Nanobody variants against UPF0102 protein GP5015_1159

Target, the bacterial UPF0102 protein GP5015_1159: MGELKEQLARRYLERQGLQHIDSNYNAPCGEIDLIMNEGNAALVFVEVRHRSQNRYGGAALSVDKRKQQRLQATAQHYLQAHPNRFASCRIDVIAIDGEQIRWIKNALDGF

Starting nanobody: EVQLVESGGGLVQTGDSLRLSCAASGSIGSNYIGAWFRQAPGKQRELVARVEIDGTTDYADFAKVRFTISRDTAKQTVYLQMSSLRPEDTAVYYCAVKVRVIPYWGQGTQVTVSS

The site spans target helix residues Q72, A75, Q76 and L79, strand residues F45 and C89 to I91, and loop residues including F86 to S88, N106 and D109 to F111. All structures and binding effects here are computed predictions, not measurements. Numbering is sequential along each chain, rather than by an antibody scheme. Every change is in the binder, and each mutant is compared with the parent, the best design up to that point.

1. The R50->N/A96->V/I102->L mutant, built from the starting nanobody, is predicted to be a much weaker binder. In the parent, R50 in CDR2 hydrogen-bonds to the backbone of target F111, while in CDR3, A96 rests against F111 and I102 against target Q72. The mutant has no reliable docked position. Asparagine may be too short to replace R50, but the three changes cannot be separated.

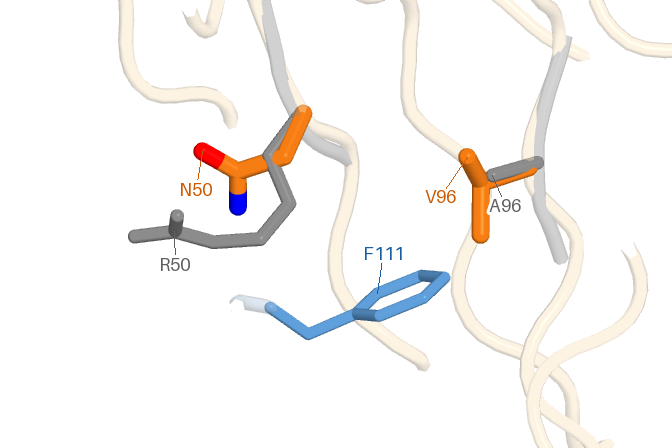
R50->N/A96->V near target F111, overlaid on the parent's pose, with old side chains gray, new ones orange and target residues blue. Here and below, any dashes link polar atoms that lie close in one sampled model; only those that persist from model to model count as bonds in the text.

2. Following I33->Y/A35->Y/I102->W, the complex shows severely impaired predicted binding. I33 and A35 in CDR1 both contact target F111 in the parent. Three large aromatic side chains now replace aliphatic ones, and the model cannot place the binder with confidence. Crowding is a plausible cause.

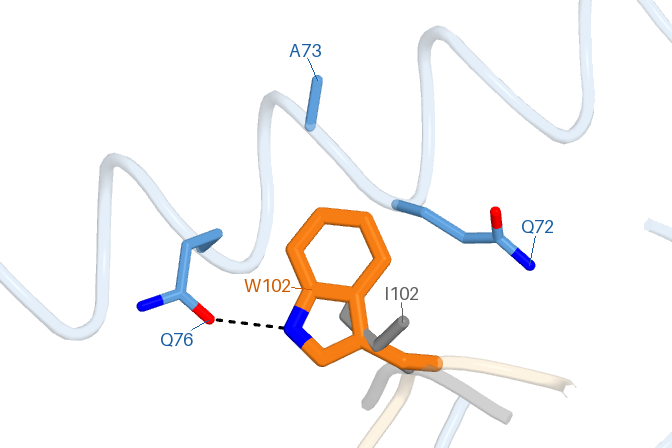
I102->W with target Q72, A73 and Q76.

3. With I33->V/K98->L in place, modelled binding falls sharply. The parent's K98, in CDR3, forms a salt bridge with target D109, hydrogen-bonds to target N106 and lies against target F111. Leucine can make neither polar interaction, while valine trims another F111 contact. No dependable pose remains.

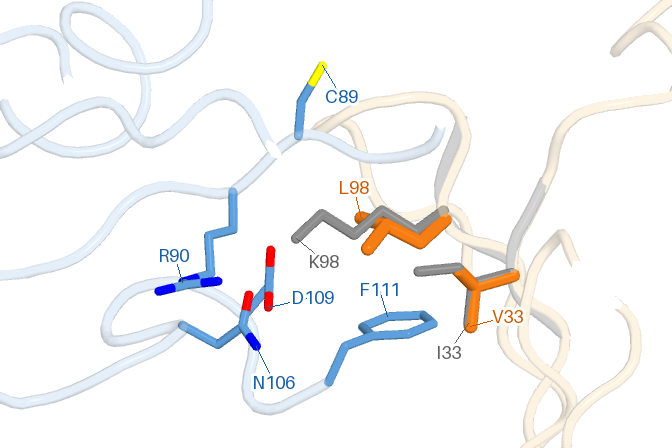
K98->L/I33->V overlaid on the parent's pose, near target N106, D109 and F111.

4. K98->Y is predicted to be highly unfavorable for binding. This change alone is enough to leave the docking uncertain. Tyrosine can hydrogen-bond, but its rigid, neutral ring cannot reproduce lysine's salt bridge to target D109, which suggests that charge and flexibility matter here.

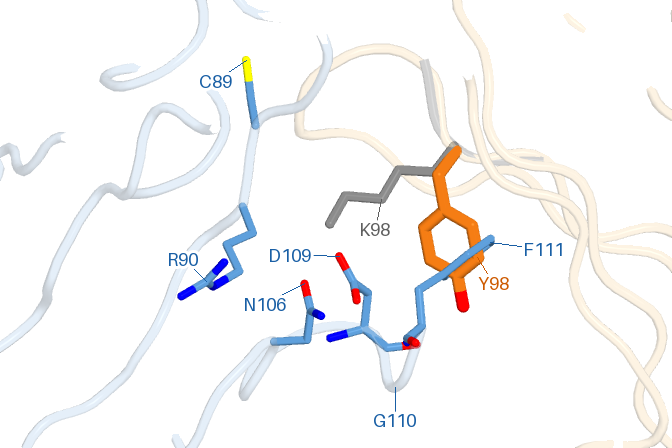
K98->Y overlaid on the parent's pose, near target N106, D109 and F111.

5. The A35->G/R100->F/P103->I mutant is expected to bind more weakly than the parent. It removes the A35 methyl group beside target F111 and replaces two CDR3 residues: R100, against target L79, and P103, against target D109 and F111. Losing proline may loosen the loop, though without a trustworthy pose the cause stays open.

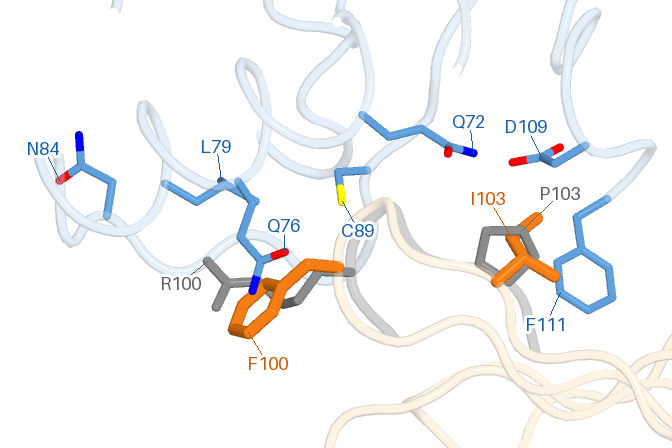
R100->F/P103->I with target L79, D109 and F111.

6. Following A96->K, the modelled complex shows impaired binding. A long, charged side chain replaces the methyl group touching target F111, and the binder no longer docks convincingly. Although target D109 is nearby, lysine probably needs more room than this position offers.

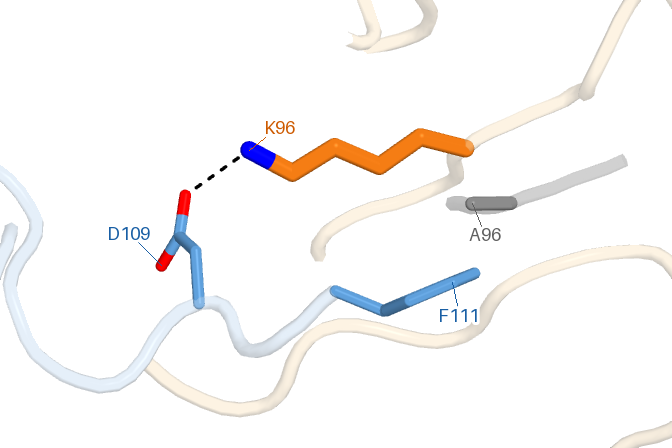
A96->K with target D109 and F111.

7. With K98->H in place, predicted binding drops steeply. Histidine is shorter than lysine and mostly uncharged at neutral pH, so it is unlikely to keep both the bond to target N106 and the salt bridge to target D109. As with tyrosine, no clear pose emerges.

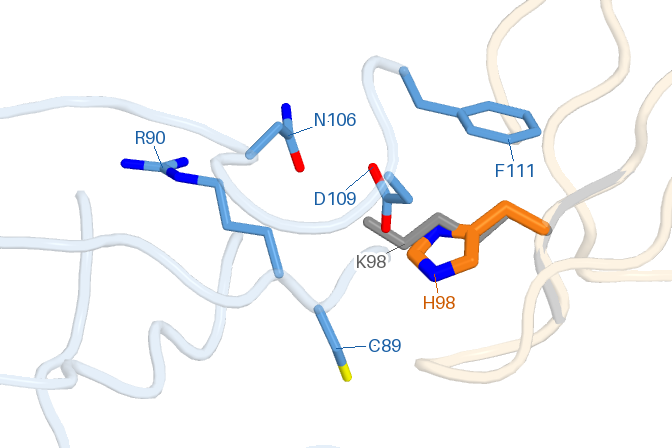
K98->H overlaid on the parent's pose, near target N106, D109 and F111.

8. A35->I/K98->F/I102->V is computed to be very unfavorable for binding. The mutant adds bulk beside target F111, removes the charge facing target D109 and shortens the side chain at target Q72. Its placement is unresolved. Losing K98 could suffice, judging from mutants 4 and 7, but the other changes may contribute.

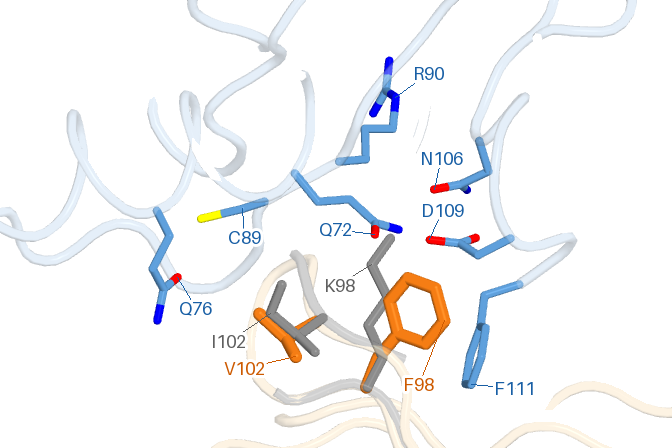
K98->F/I102->V overlaid on the parent's pose, near target Q72, D109 and F111.

9. The A96->L mutant is predicted to be a weaker binder than the parent. Leucine would ordinarily suit an aromatic neighbor such as target F111, yet the pose becomes unreliable. Since charged and hydrophobic replacements both lose ground, size is the likelier constraint at position 96.

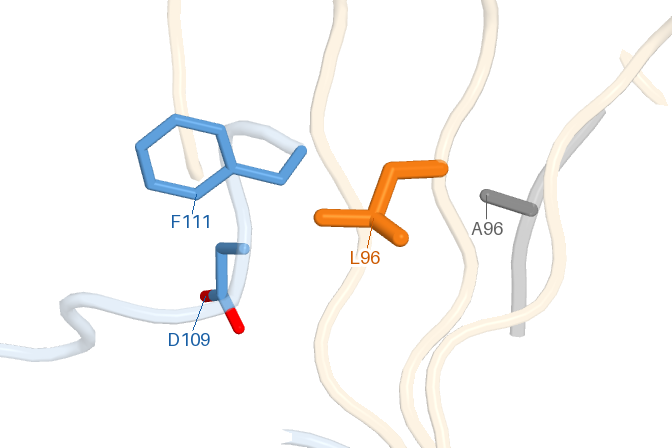
A96->L with target D109 and F111.

10. Following I102->R, the complex shows improved predicted binding. I102 lay against target Q72, whereas R102 only grazes target Q76. The gains appear around target F111: framework F37 and R50 now pack against it, and its backbone hydrogen-bonds to K98 instead of R50. The benefit may therefore be indirect, through a reseating of the binder. This mutant becomes the parent.

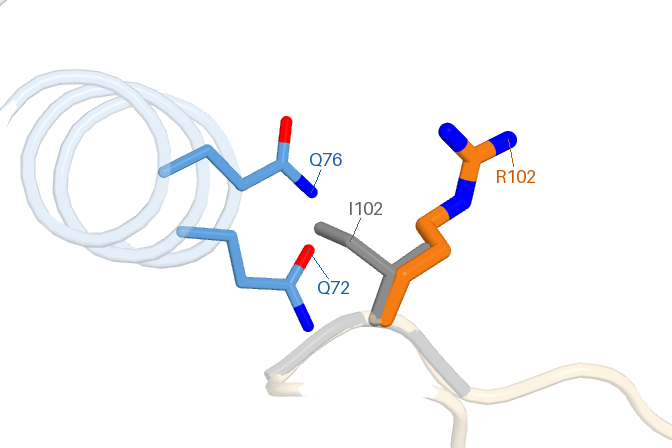
I102->R with target Q72 and Q76.

11. With I33->L/A35->M/R50->K in place, computed binding falls far below the parent's. All three original residues touch target F111, and the mutant has no credible pose. Two changes are conservative, but together with the longer methionine they may distort the surface that holds the ring.

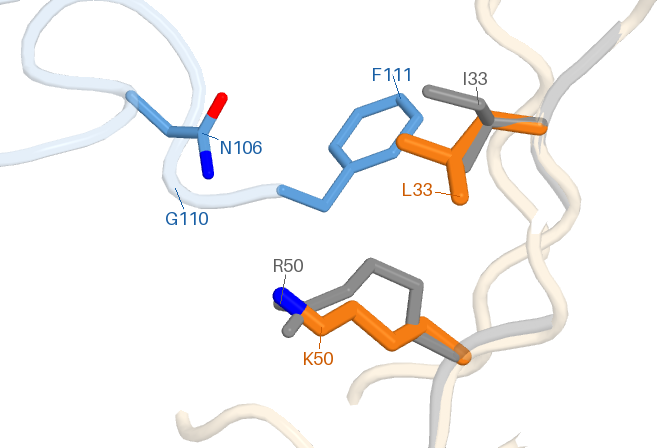
R50->K/I33->L overlaid on the parent's pose, near target N106, G110 and F111.

12. I33->L/A35->F/R100->K is predicted to be strongly unfavorable for binding. Lysine keeps the charge beside target L79, while the CDR1 changes reshape the contact with target F111, and the docking is again doubtful. Every mutant that enlarges A35 fares badly, which suggests limited space, although each carries other changes.

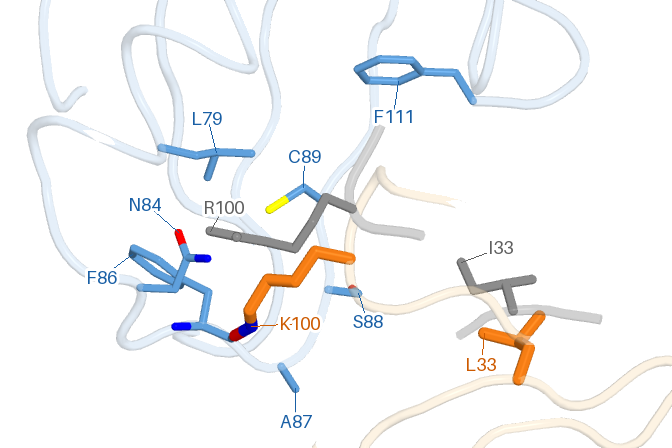
R100->K/I33->L with target L79, S88 and F111.

13. The K98->R mutant is modelled as a weaker binder than the parent. Arginine keeps a defined pose and the bond to target N106, and reaches target R90 and the C89 backbone. However, it loses the salt bridge to target D109 and the bond to the F111 backbone. P103 also leaves target D109, and framework W105 leaves target F111. A new bond from R50 to the target G110 backbone apparently does not compensate.

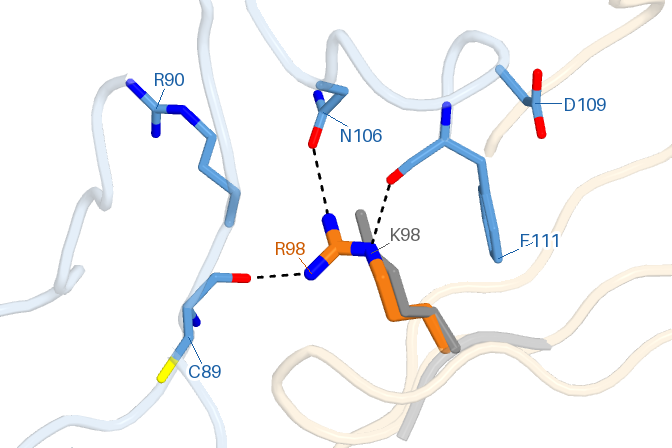
K98->R with target C89, R90, N106, D109 and F111.

14. Following N31->R/I33->T/R100->Q, the complex is predicted to bind more tightly. N31 in CDR1 had no consistent contact, but R31 hydrogen-bonds to the backbone of target R85 and F86. T33 still touches target F111. Q100 keeps the contact with target L79 and adds a hydrogen bond to target Q76, as does the V101 backbone. In CDR2, D54 meets target A87 while I53 leaves target S88. The added polar bonds may explain the gain, though no change is isolated. All three are carried forward.

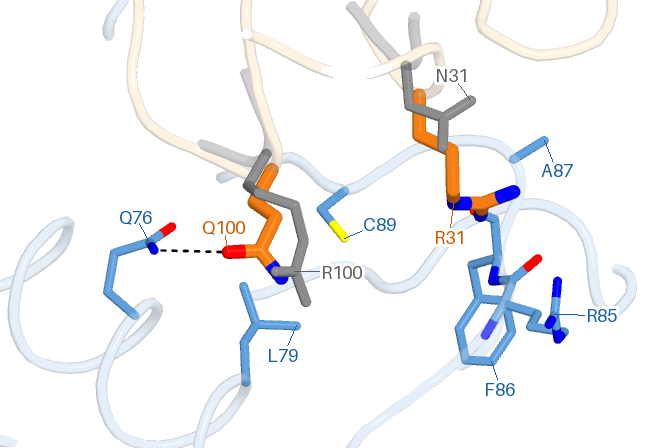
R100->Q/N31->R with target Q76, L79, R85 and F86.

15. With K98->R in place on this parent, predicted binding stays about level. Arginine now keeps the salt bridge to target D109 and the bond to the F111 backbone, trading target N106 for the C89 backbone. R31 shifts from target R85 to A87, and I53 from target A87 to S88. The preserved salt bridge may be why the outcome differs from mutant 13. The parent keeps K98.

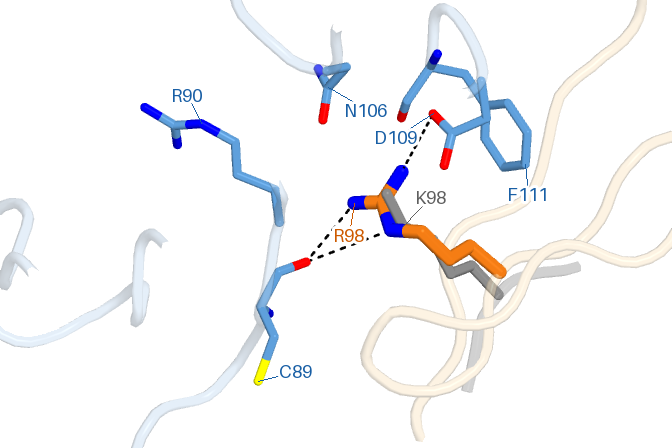
K98->R with target C89, N106, D109 and F111.

16. E52->N/I53->V is predicted to be favorable for binding. In CDR2, E52 only brushed target S88, and N52 has no persistent contact. V53 sits against target A87, as isoleucine did. R31 loses target R85 and D54 loses target A87, so the contacts do not explain the improvement. This mutant is the new parent.

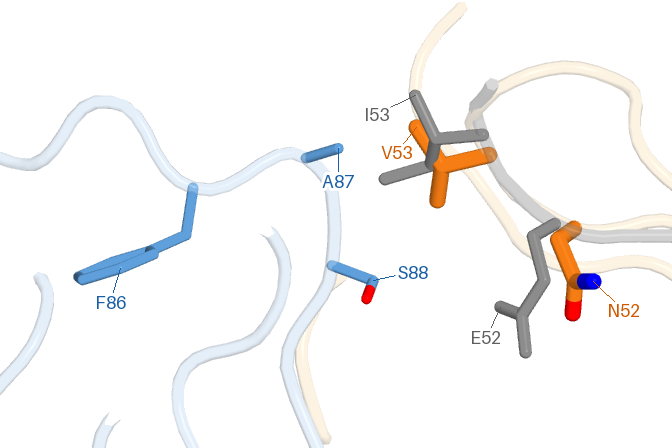
I53->V/E52->N with target F86, A87 and S88.

17. The T33->N/V97->I/R102->V mutant is expected to be neither appreciably stronger nor weaker than the parent. N33 adds a hydrogen bond to the backbone of target F111, which CDR3 position 97 hardly reaches before or after. V102 packs against target Q76, and Q100 gains target C89. The extra contacts bring no net benefit, and the changes are not kept.

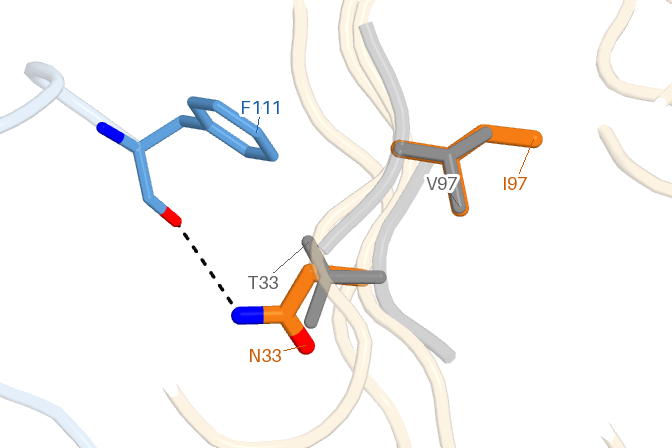
T33->N/V97->I with target F111.

18. Following V53->T/Q100->R, the modelled complex shows impaired binding. T53 hydrogen-bonds to the backbone of target A87 and touches target S88, and the V101 backbone bonds to target Q72. R100 keeps target L79 but gives up glutamine's bond to target Q76. That loss fits mutant 14, although threonine could also be responsible.

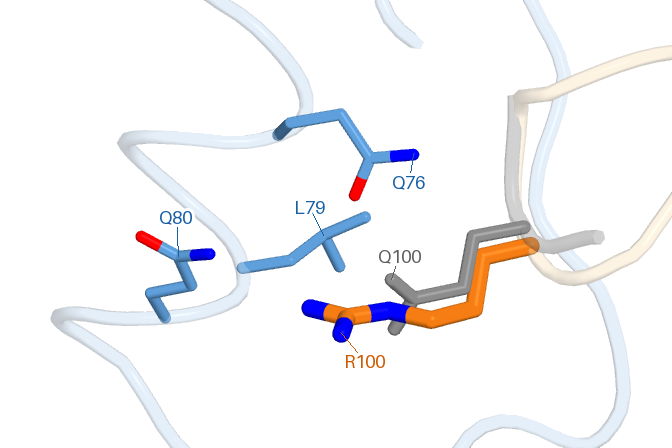
Q100->R with target Q76, L79 and Q80.

19. With K98->L/Q100->M in place, predicted binding falls by a wide margin. These hydrophobic side chains cannot reproduce the salt bridge to target D109 or the hydrogen bonds to target N106, F111 and Q76. No convincing pose is found, as with every uncharged residue tried at position 98.

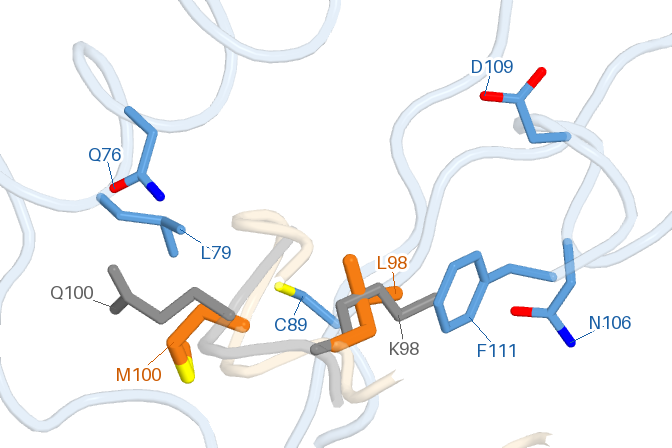
Q100->M/K98->L overlaid on the parent's pose, near target Q76, L79, N106 and D109.

The best design is mutant 16, which carries N31->R/I33->T/E52->N/I53->V/R100->Q/I102->R. It is predicted to bind far better than the starting nanobody, with moderate confidence in its interface.

Final nanobody: EVQLVESGGGLVQTGDSLRLSCAASGSIGSRYTGAWFRQAPGKQRELVARVNVDGTTDYADFAKVRFTISRDTAKQTVYLQMSSLRPEDTAVYYCAVKVQVRPYWGQGTQVTVSS

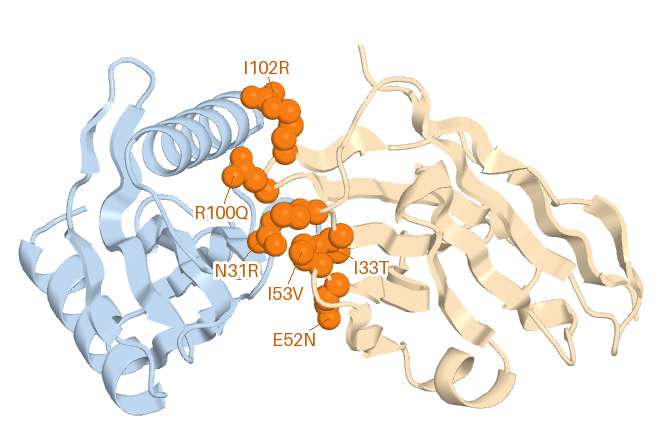
The whole final complex, with the target pale blue, the binder pale orange and side chains that differ from the start as orange spheres.

The predictions favor a binder that closely surrounds target F111, using T33, A35, F37, R50, A96, K98, P103 and W105. Position 96 does best as alanine, and so probably does 35. Position 98 needs a long, positively charged side chain facing target D109. Lysine is the safest choice, since arginine matches it in only one of two backgrounds.

V101, never varied, supplies a hydrophobic contact with target F45, A75 and I91. Beside it, the predictions lean toward glutamine at 100, which pairs with target Q76 and covers L79. At the edge, R31 and V53 meet target A87, though their individual contributions are unknown. Arginine improves on isoleucine at 102 but does not appear essential. Avoid uncharged residues at 98, added bulk at 35 or 96, and reshaping several contacts with target F111 at once.